Substitutions in a minibinder designed against BamE

The target was outer membrane protein assembly factor BamE from Insolitispirillum peregrinum.

Target sequence: MHTMLRNLSVKALSLSALGLALATSGCMPYDPYYANPYAAGGALADKDEGPAMLANVDETSIKALIPVGTPKERVVQMLGAPLSTSALSNGKTAHVYSHTFTSYSRRFVDMQMLNVEYDASGKVSTTTLTKTHSTF

Starting binder sequence: GDLEVYVYTTSSNPRIKRFLRNFPRFLKRLNAKGHLTPDELRAFFKAFQLSFARFLADVDDDDD

The two are predicted to dock like this:
């Protein structure tokens, strides 16, 4: 058995387990997070992907940009199309936004994911920021 | 260099914290079995973003 085939199968199984959770997000005909196929196999240049306003954000800056009560339409104006939309309980909805910066020369990936929950009236009720920093 | 992953979240939800704690462990184990290329790592983080988005929808306010 070639090592390449076995390694691909193990990695594909792991991504497939994560991919089962992806089925509910829907495949949009246009997706700015995935519109650049060169990002998957492109040059080793540093990469910025996702809404620029989410680069280097923290809790304070998010609450200033998207305070509670902000209309959903205003969030879409500022951040563009979300990576994912969800219907939640009691008429609530949610958007997920993500920004990723990859530095191949400095060997790290920074990711900021913002979950925005809207109440039944379509106004921001909660924001949750998740950030990762990975070195390789 | 070794793969290091640091995760921060503003969420206090224990299911979200557990999901995020388990993800770096999983990625480190995968990398140890066969070194991930930078492109494979980027692709994995793209998949993680969508998986986490789905998980957040599943967690929604059922806990409250």
């Amino acid at each position: 058995m070639h090592t390449m085939l076995r390694n691909l199968s193990v990695k594909a199984l792991s991504l497939s387990a994560l991919g089962l959770a992806l089925a509910t997000s829907g495949c949009m005909p246009y997706d700015p997070y995935y519109a650049n196929p060169y990002a998957a196999g492109g040059a080793l240049a540093d990469k910025d992907e996702g809404p620029a306003m989410l680069a280097n954000v923290d809790e304070t800056s998010i609450k200033a940009l998207i305070p509670v009560g902000t209309p959903k339409e205003r969030v879409v104006q500022m951040l563009g199309a979300p990576l994912s939309t969800s219907a939640l309980s009691n008429g609530k909805t949610a958007h997920v936004y993500s920004h990723t910066f990859t530095s191949y020369s400095r060997r790290f990936v920074d990711m900021q994911m913002l979950n925005v929950e809207y109440d039944a009236s379509g106004k921001v009720s909660t924001t949750t920021l998740t950030k990762t920093h990975s070195t390789f | 260099g070794d793969l290091e992953v640091y995760v921060y979240t503003t969420s206090s939800n224990p299911r979200i914290k557990r999901f995020l704690r388990n993800f770096p462990r999983f990625l480190k184990r995968l990398n140890a079995k066969g070194h991930l290329t930078p492109d494979e790592l980027r692709a994995f983080f793209k998949a993680f973003q969508l998986s986490f988005a789905r998980f957040l929808a599943d967690v929604d306010d059922d806990d409250d």

All structures and effects on binding described here came from computational prediction, not from laboratory measurement.

The first mutant changed binder aspartate 61, a loop residue with no stable target contact, to asparagine. The predicted effect was that binding became neither stronger nor weaker. Asn61 grazed target Ala87, Leu88 and Ser89, apparently too lightly to matter. The starting binder remained the working design.

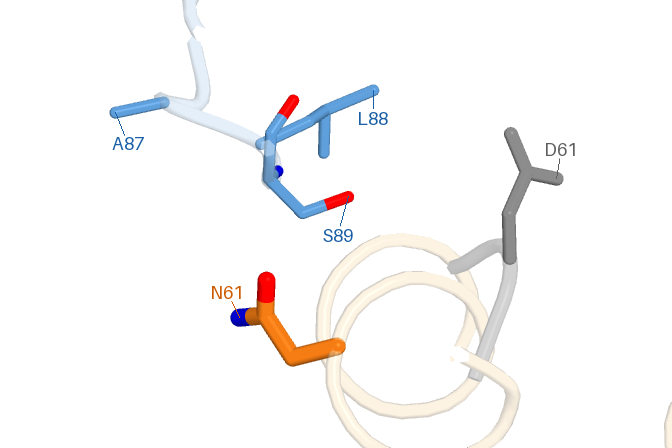
Aspartate 61 (gray, earlier binder overlaid on the new pose) to asparagine (orange), with target Ala87, Leu88 and Ser89 (blue). Throughout, dashed lines are the polar contacts of just the one model drawn; the description keeps to bonds found in a majority of the models.

The next mutant changed threonine 10 to methionine and serine 11 to leucine. Just beyond the binder's strand, Thr10 had contacted target Glu59 and Leu129 and hydrogen-bonded to the Leu129 backbone, while Ser11 had brushed Thr128. A large affinity loss was predicted, and the pair was dropped. The binder could not be placed reliably, so new contacts were unknown; losing the threonine hydroxyl was one possible cause.

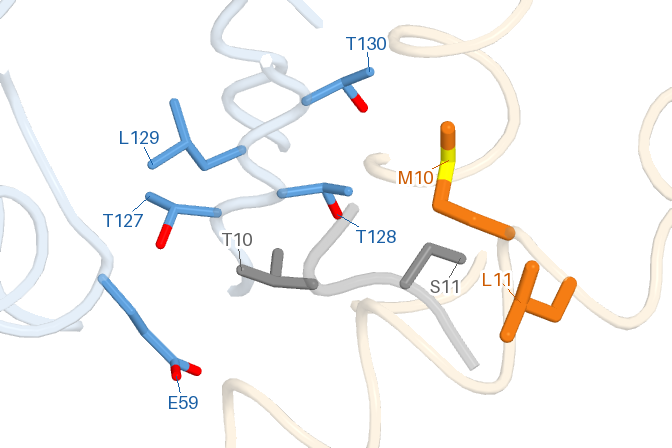
Threonine 10 to methionine and serine 11 to leucine, overlaid on the earlier pose, with target Glu59 and Thr127 to Thr130.

Tyrosine 8, a strand residue that lay against target Lys131 and paired with its backbone, was changed to glutamate. Given this substitution, binding was expected to diminish, and it was not kept. Glu8 preserved the backbone bond but lost the packing, and binder Tyr6 lost its packing against target His133. An aromatic ring seemed to suit the lysine's long aliphatic stem better than an opposite charge did.

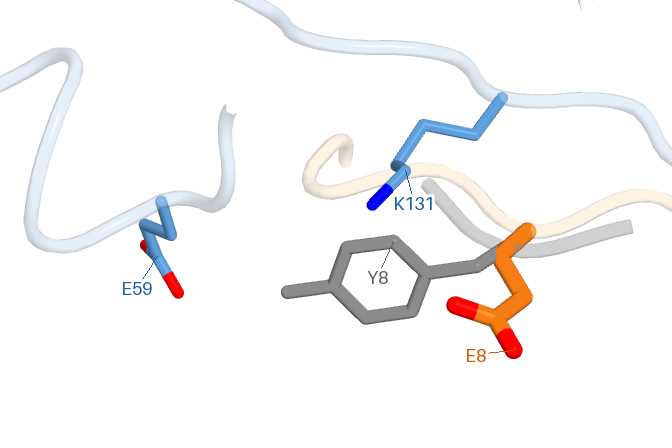
Tyrosine 8 to glutamate, with target Glu59 and Lys131.

Glutamate 4, on the same strand and backbone-bonded to target Thr135, was changed to histidine. The predicted effect was stronger binding, and this mutant became the working design. His4 kept the bond, while the binder repositioned and its Leu41 reached target Val109. The benefit may have been indirect, since the local contacts did not explain it.

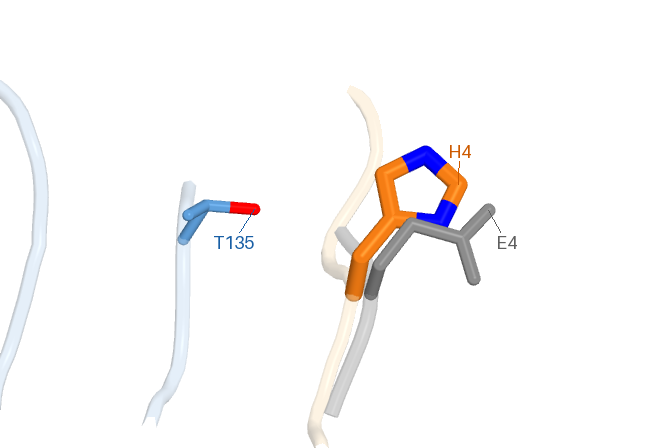
Glutamate 4 to histidine, with target Thr135.

Phenylalanine 19 to leucine was combined with aspartate 60 to glutamate. Phe19, in the first helix, had no lasting target contact. Asp60, in the tail, had touched target Leu88, hydrogen-bonded to Ser89 and formed a salt bridge with Lys92, near the like-charged Glu117. Predicted affinity fell sharply, and the pair was rejected. Leu19 stayed off the target, and Glu60 lost the Ser89 and Lys92 bonds while remaining near Glu117. The longer acid may have fitted poorly, although either substitution could have contributed.

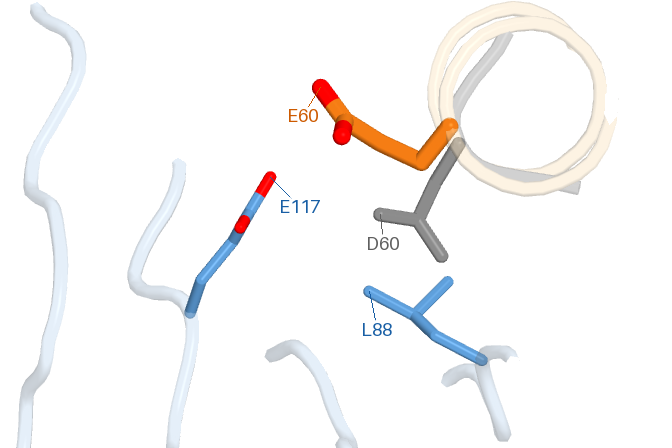
Aspartate 60 to glutamate, earlier binder overlaid, with target Leu88 and Glu117.

Threonine 10, still contacting target Glu59 and Leu129, was changed alone to histidine. Binding was expected to be greatly diminished, and the threonine stayed. As with methionine, no reliable placement emerged, suggesting that the site needed a small side chain able to bond to the target backbone.

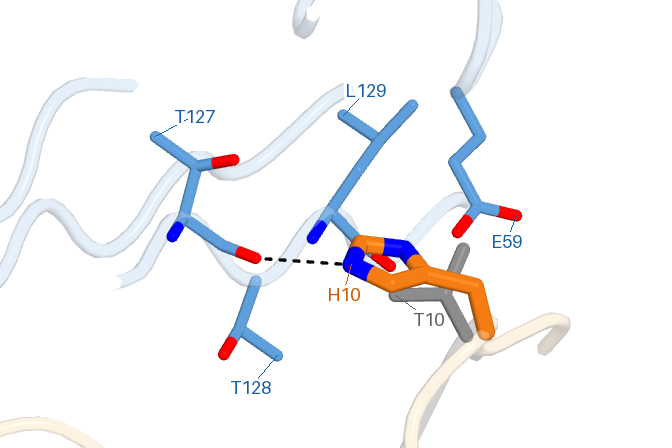
Threonine 10 to histidine, with target Glu59, Thr127, Thr128 and Leu129.

In the second helix, leucine 41 to valine accompanied glutamine 49 to leucine. Leu41 had rested on target Val109 and Phe136; Gln49 had hydrogen-bonded to Ser98 and touched Met111 and Met113. The modelled effect was much weaker binding, and neither was retained. Val41 made only glancing contacts, and Leu49 kept only Met113. Shorter reach and the missing amide were both plausible causes.

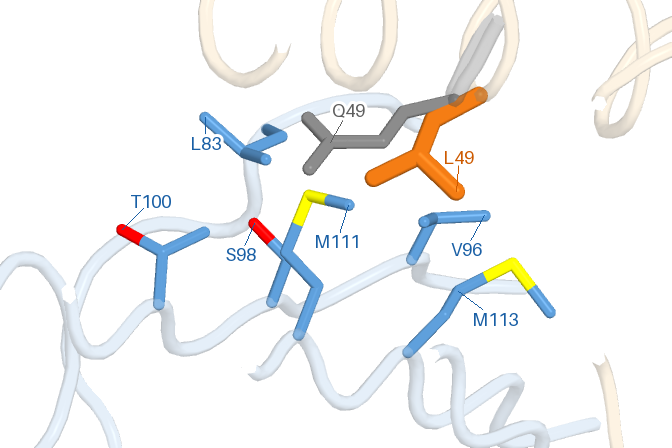
Glutamine 49 to leucine, with target Leu83, Val96, Ser98, Thr100, Met111 and Met113.

Another mutant changed leucine 36 to phenylalanine and phenylalanine 55 to histidine, at loop and second-helix positions without persistent target contacts. A large affinity loss was predicted, and it was discarded. Neither new residue engaged the target, yet the binder moved. The contacts gave no explanation, though its internal packing might have suffered.

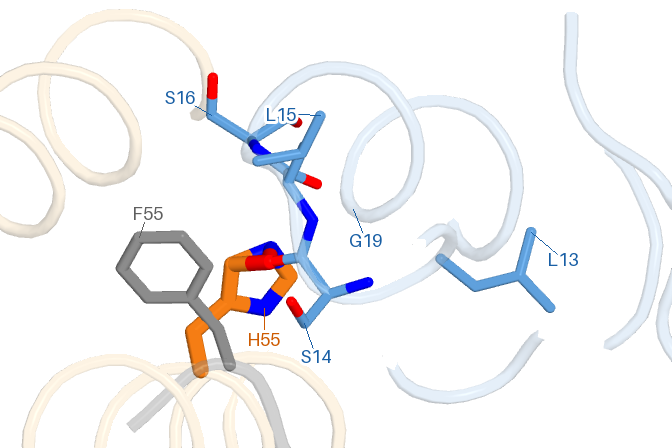
Phenylalanine 55 to histidine, earlier binder overlaid, with target Leu13 to Ser16 and Gly19.

Phenylalanine 48 to isoleucine was paired with alanine 57 to tyrosine, both in the second helix. Phe48 had covered target Met111 and Met113, while Ala57 had skimmed Ser86 and Leu88. Given this pair, far poorer binding was expected, and it was set aside. Ile48 scarcely reached Met111. Tyr57 spread over target Ser86, Leu88, Ala94, Val96 and Glu117, but binder Gln49 and Asp60 lost packing. The added bulk may have displaced the helix, or the methionines may have needed the ring.

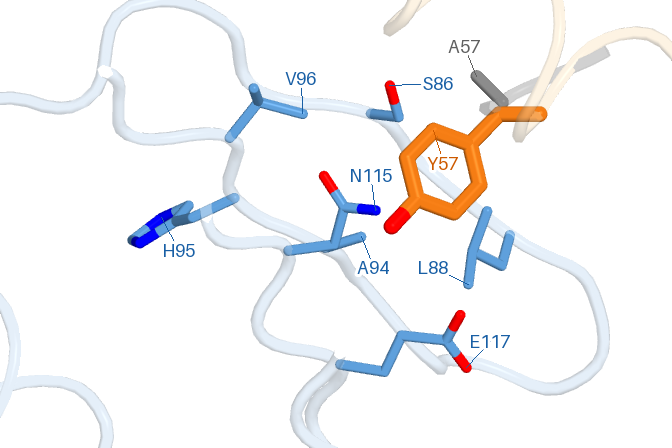
Alanine 57 to tyrosine, with target Ser86, Leu88, Ala94, His95, Val96, Asn115 and Glu117.

Valine 5 to alanine came with lysine 46 to glutamine. Val5, on the strand, had lightly touched target His133 and Ser134, and Lys46, in the second helix, had grazed Glu49. The predicted effect was much weaker binding, so both were dropped. Ala5 met target Ser134, but Gln46 lost contact. Removing a strand-favoring valine or a charge complementary to Glu49 could have been responsible.

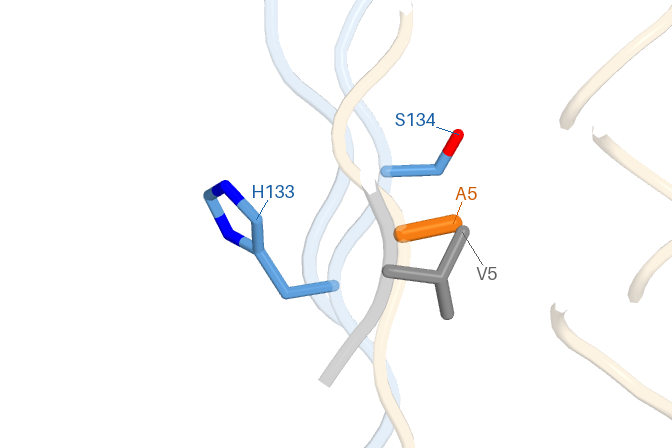
Valine 5 to alanine, with target His133 and Ser134.

The same valine 5 was then changed to asparagine, together with arginine 54 to tryptophan at a second-helix position lacking stable target contact. Predicted affinity dropped steeply, and the working design stood. Asn5 met target Ser134 and Trp54 brushed Ser14, while binder Thr10, Leu50 and Phe52 lost packing. Both valine replacements were poorer strand formers, a possible common cause, but neither was tested alone.

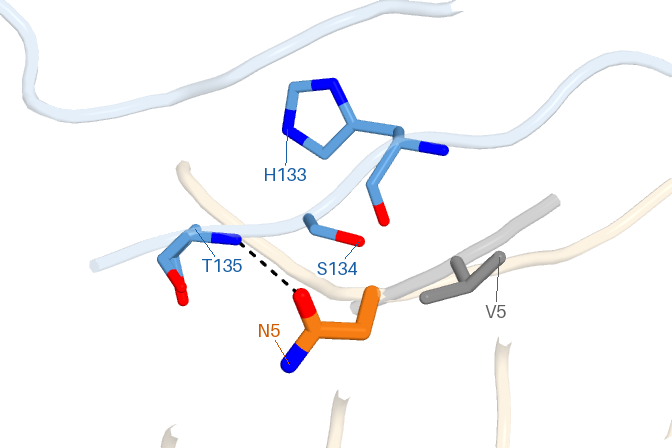
Valine 5 to asparagine, earlier binder overlaid, with target His133, Ser134 and Thr135.

Glycine 1 to serine was combined with leucine 20 to phenylalanine. The terminal Gly1 had skimmed target Arg107, and Leu20, in the first helix, had rested against Thr130. Binding was expected to diminish greatly, and the mutant was rejected. Both positions kept their partners, so the contacts left the result unexplained; the larger ring may have crowded the binder's core.

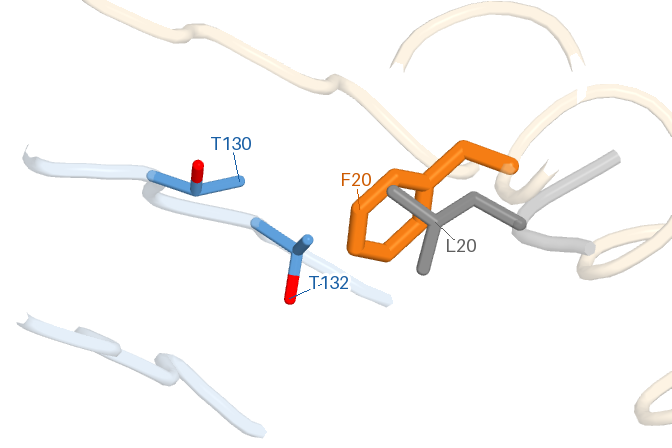
Leucine 20 to phenylalanine, with target Thr130 and Thr132.

Aspartate 64, the last residue, hydrogen-bonded to target Asn90, was changed to glutamine. The computed effect was weaker binding, and the aspartate was retained. Gln64 kept the bond and added contact with target Ser89. Losing negative charge near target Lys92 was a possible explanation.

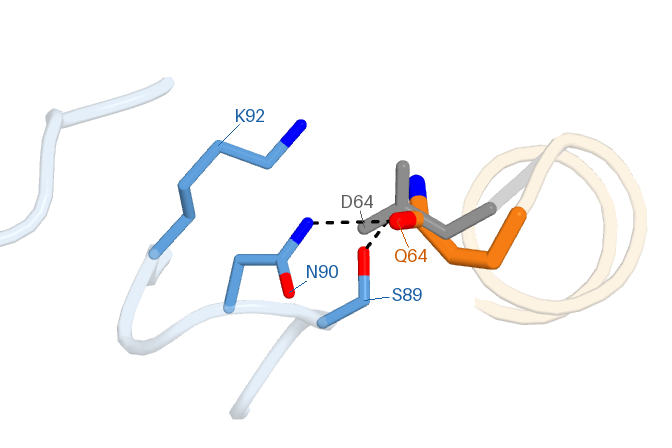
Aspartate 64 to glutamine, earlier binder overlaid, with target Ser89, Asn90 and Lys92.

Tyrosine 6 to isoleucine accompanied serine 51 to threonine. Tyr6 had paired with the backbone of target His133, while Ser51, in the second helix, had no lasting contact. An affinity loss was predicted, and neither was kept. Ile6 preserved the pairing, and Thr51 reached target Ala17 and Leu18. The contacts did not account for the loss, though threonine is generally less suited to helices.

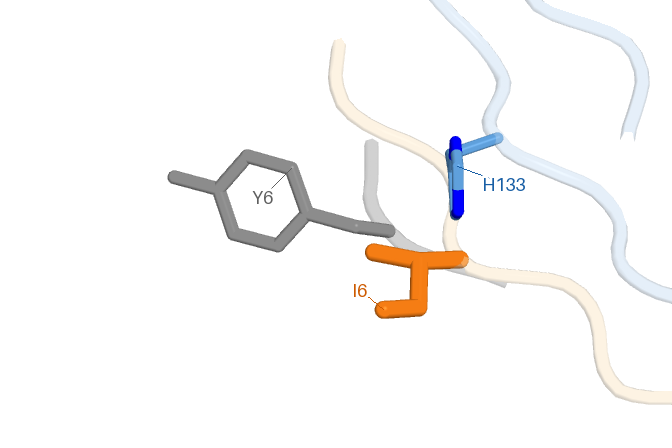
Tyrosine 6 to isoleucine, with target His133.

Phenylalanine 19, still clear of the target, was changed alone to leucine. Given this substitution, diminished binding was expected, and it was discarded. Leu19 made no contact either, but binder Leu41 and Phe45 left target Val109, and Thr10 lost packing against Leu129. Phe19 probably supported the interface from within the binder. The larger predicted loss in the earlier pair suggested an additional cost from Glu60.

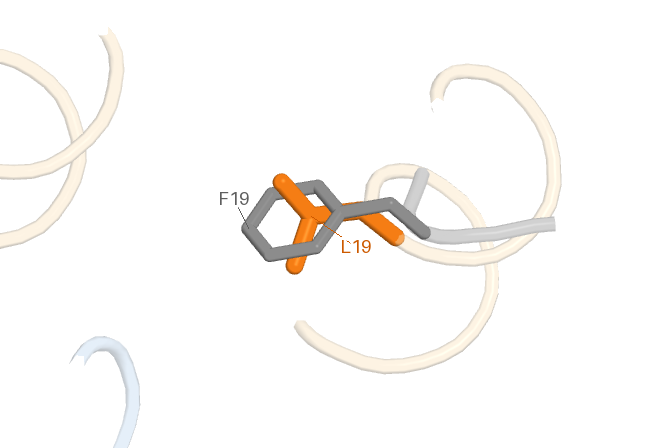
Phenylalanine 19 to leucine, earlier binder overlaid, with no target residue close enough to draw.

Proline 38 to glycine was paired with aspartate 61 to glutamate. Pro38, at the start of the second helix, had lain against target Leu44 and Tyr104, and Asp61 had grazed Ala87, Leu88 and Ser89. The predicted effect was stronger binding, and this mutant became the working design. Gly38 only skimmed target Tyr104 and Phe136, and Glu61 had no stable partner. However, binder Asp39 gained packing and a hydrogen bond with Tyr104, and Asp2 bonded to Thr135. Glycine may have let the helix settle differently, but neither substitution was isolated.

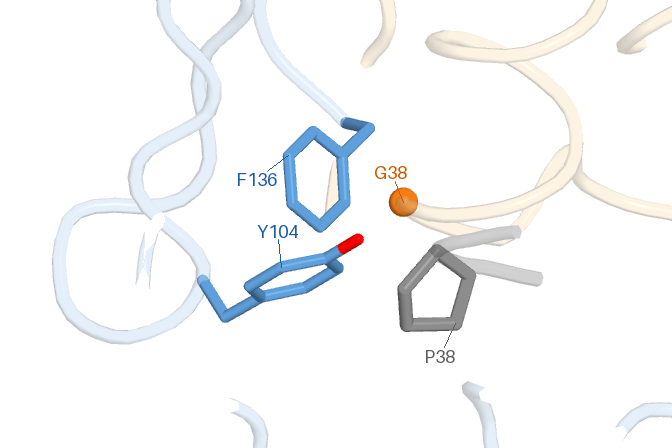
Proline 38 to glycine, earlier binder overlaid, with target Tyr104 and Phe136.

On this background, tyrosine 8 to glutamate was combined with lysine 28 to glutamate. Tyr8 still lay along target Lys131, and Lys28, in the first helix, had no stable contact. A large affinity loss was predicted, and the pair was dropped. Glu8 kept only its backbone bond, Glu28 stayed off the target, and binder Phe23, Phe45 and Phe52 lost packing. The missing ring probably contributed again.

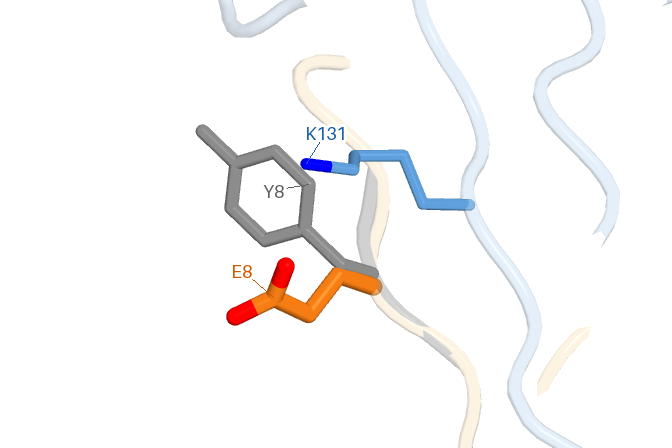
Tyrosine 8 to glutamate in the double mutant, earlier binder overlaid, with target Lys131.

Tyrosine 8, beside target Lys131, was also changed to glutamate alone. Binding was expected to diminish, and the tyrosine stayed. Packing against Lys131 was again lost, as was that of binder Phe23 against target Thr132. The predicted loss was smaller than with Glu28, implying that this charge reversal carried its own cost despite lying off the interface.

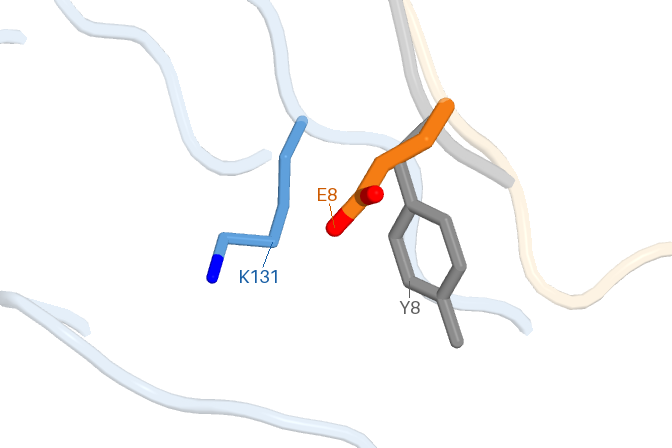
Tyrosine 8 to glutamate alone, earlier binder overlaid, with target Lys131.

Phenylalanine 26 to tryptophan came with phenylalanine 48 to tyrosine. Phe26, in the first helix, had no lasting target contact, while Phe48 had rested on target Met111. The modelled effect was much weaker binding, and both were rejected. Trp26 reached target Leu18 and Tyr48 added Thr132, but binder Leu50 left target Leu83. Extra bulk or a hydroxyl in greasy surroundings may have outweighed the added contacts.

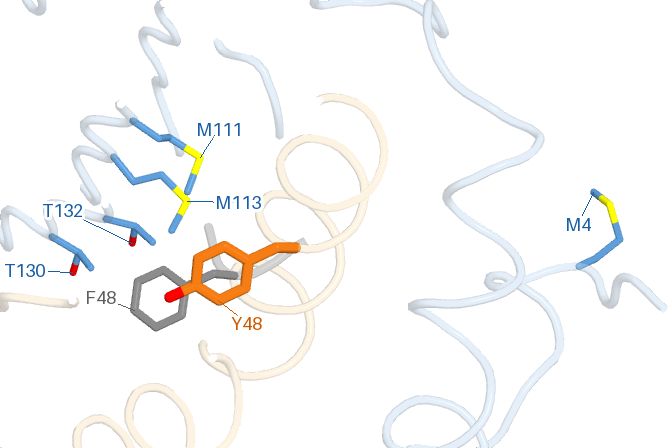
Phenylalanine 48 to tyrosine, with target Met4, Met111, Met113, Thr130 and Thr132.

The best design therefore carried glutamate 4 to histidine, proline 38 to glycine and aspartate 61 to glutamate. It had a confidently modelled interface and was predicted to bind far better than the starting binder.

Final binder sequence: GDLHVYVYTTSSNPRIKRFLRNFPRFLKRLNAKGHLTGDELRAFFKAFQLSFARFLADVDEDDD

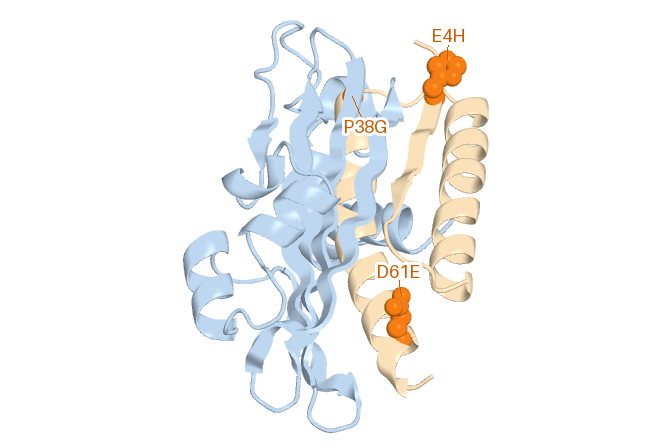
The final complex, with the target pale blue, the binder pale orange and substituted side chains as orange spheres.

The predictions favored a binder strand paired with target Leu129 to Thr135, with histidine over glutamate at position 4, an aromatic ring at 8 and a small hydroxyl-bearing residue at 10. In the second helix, the favored design placed hydrophobic Leu41, Phe45, Phe48 and Phe52 over target Val109, Met111 and Met113. Polar residues surrounded this patch: binder Gln49 bonded to target Ser98, Asp39 to Tyr104, Arg42 and Lys46 to Glu49, and the short acids Asp60 and Asp64 suited the region around Ser89 to Lys92. The predictions disfavored bulk at position 10, glutamate at 8, glutamine at 64, and leucine in place of Phe19, which shaped the outcome without touching the target. Additional contacts alone were no guide to better predicted binding.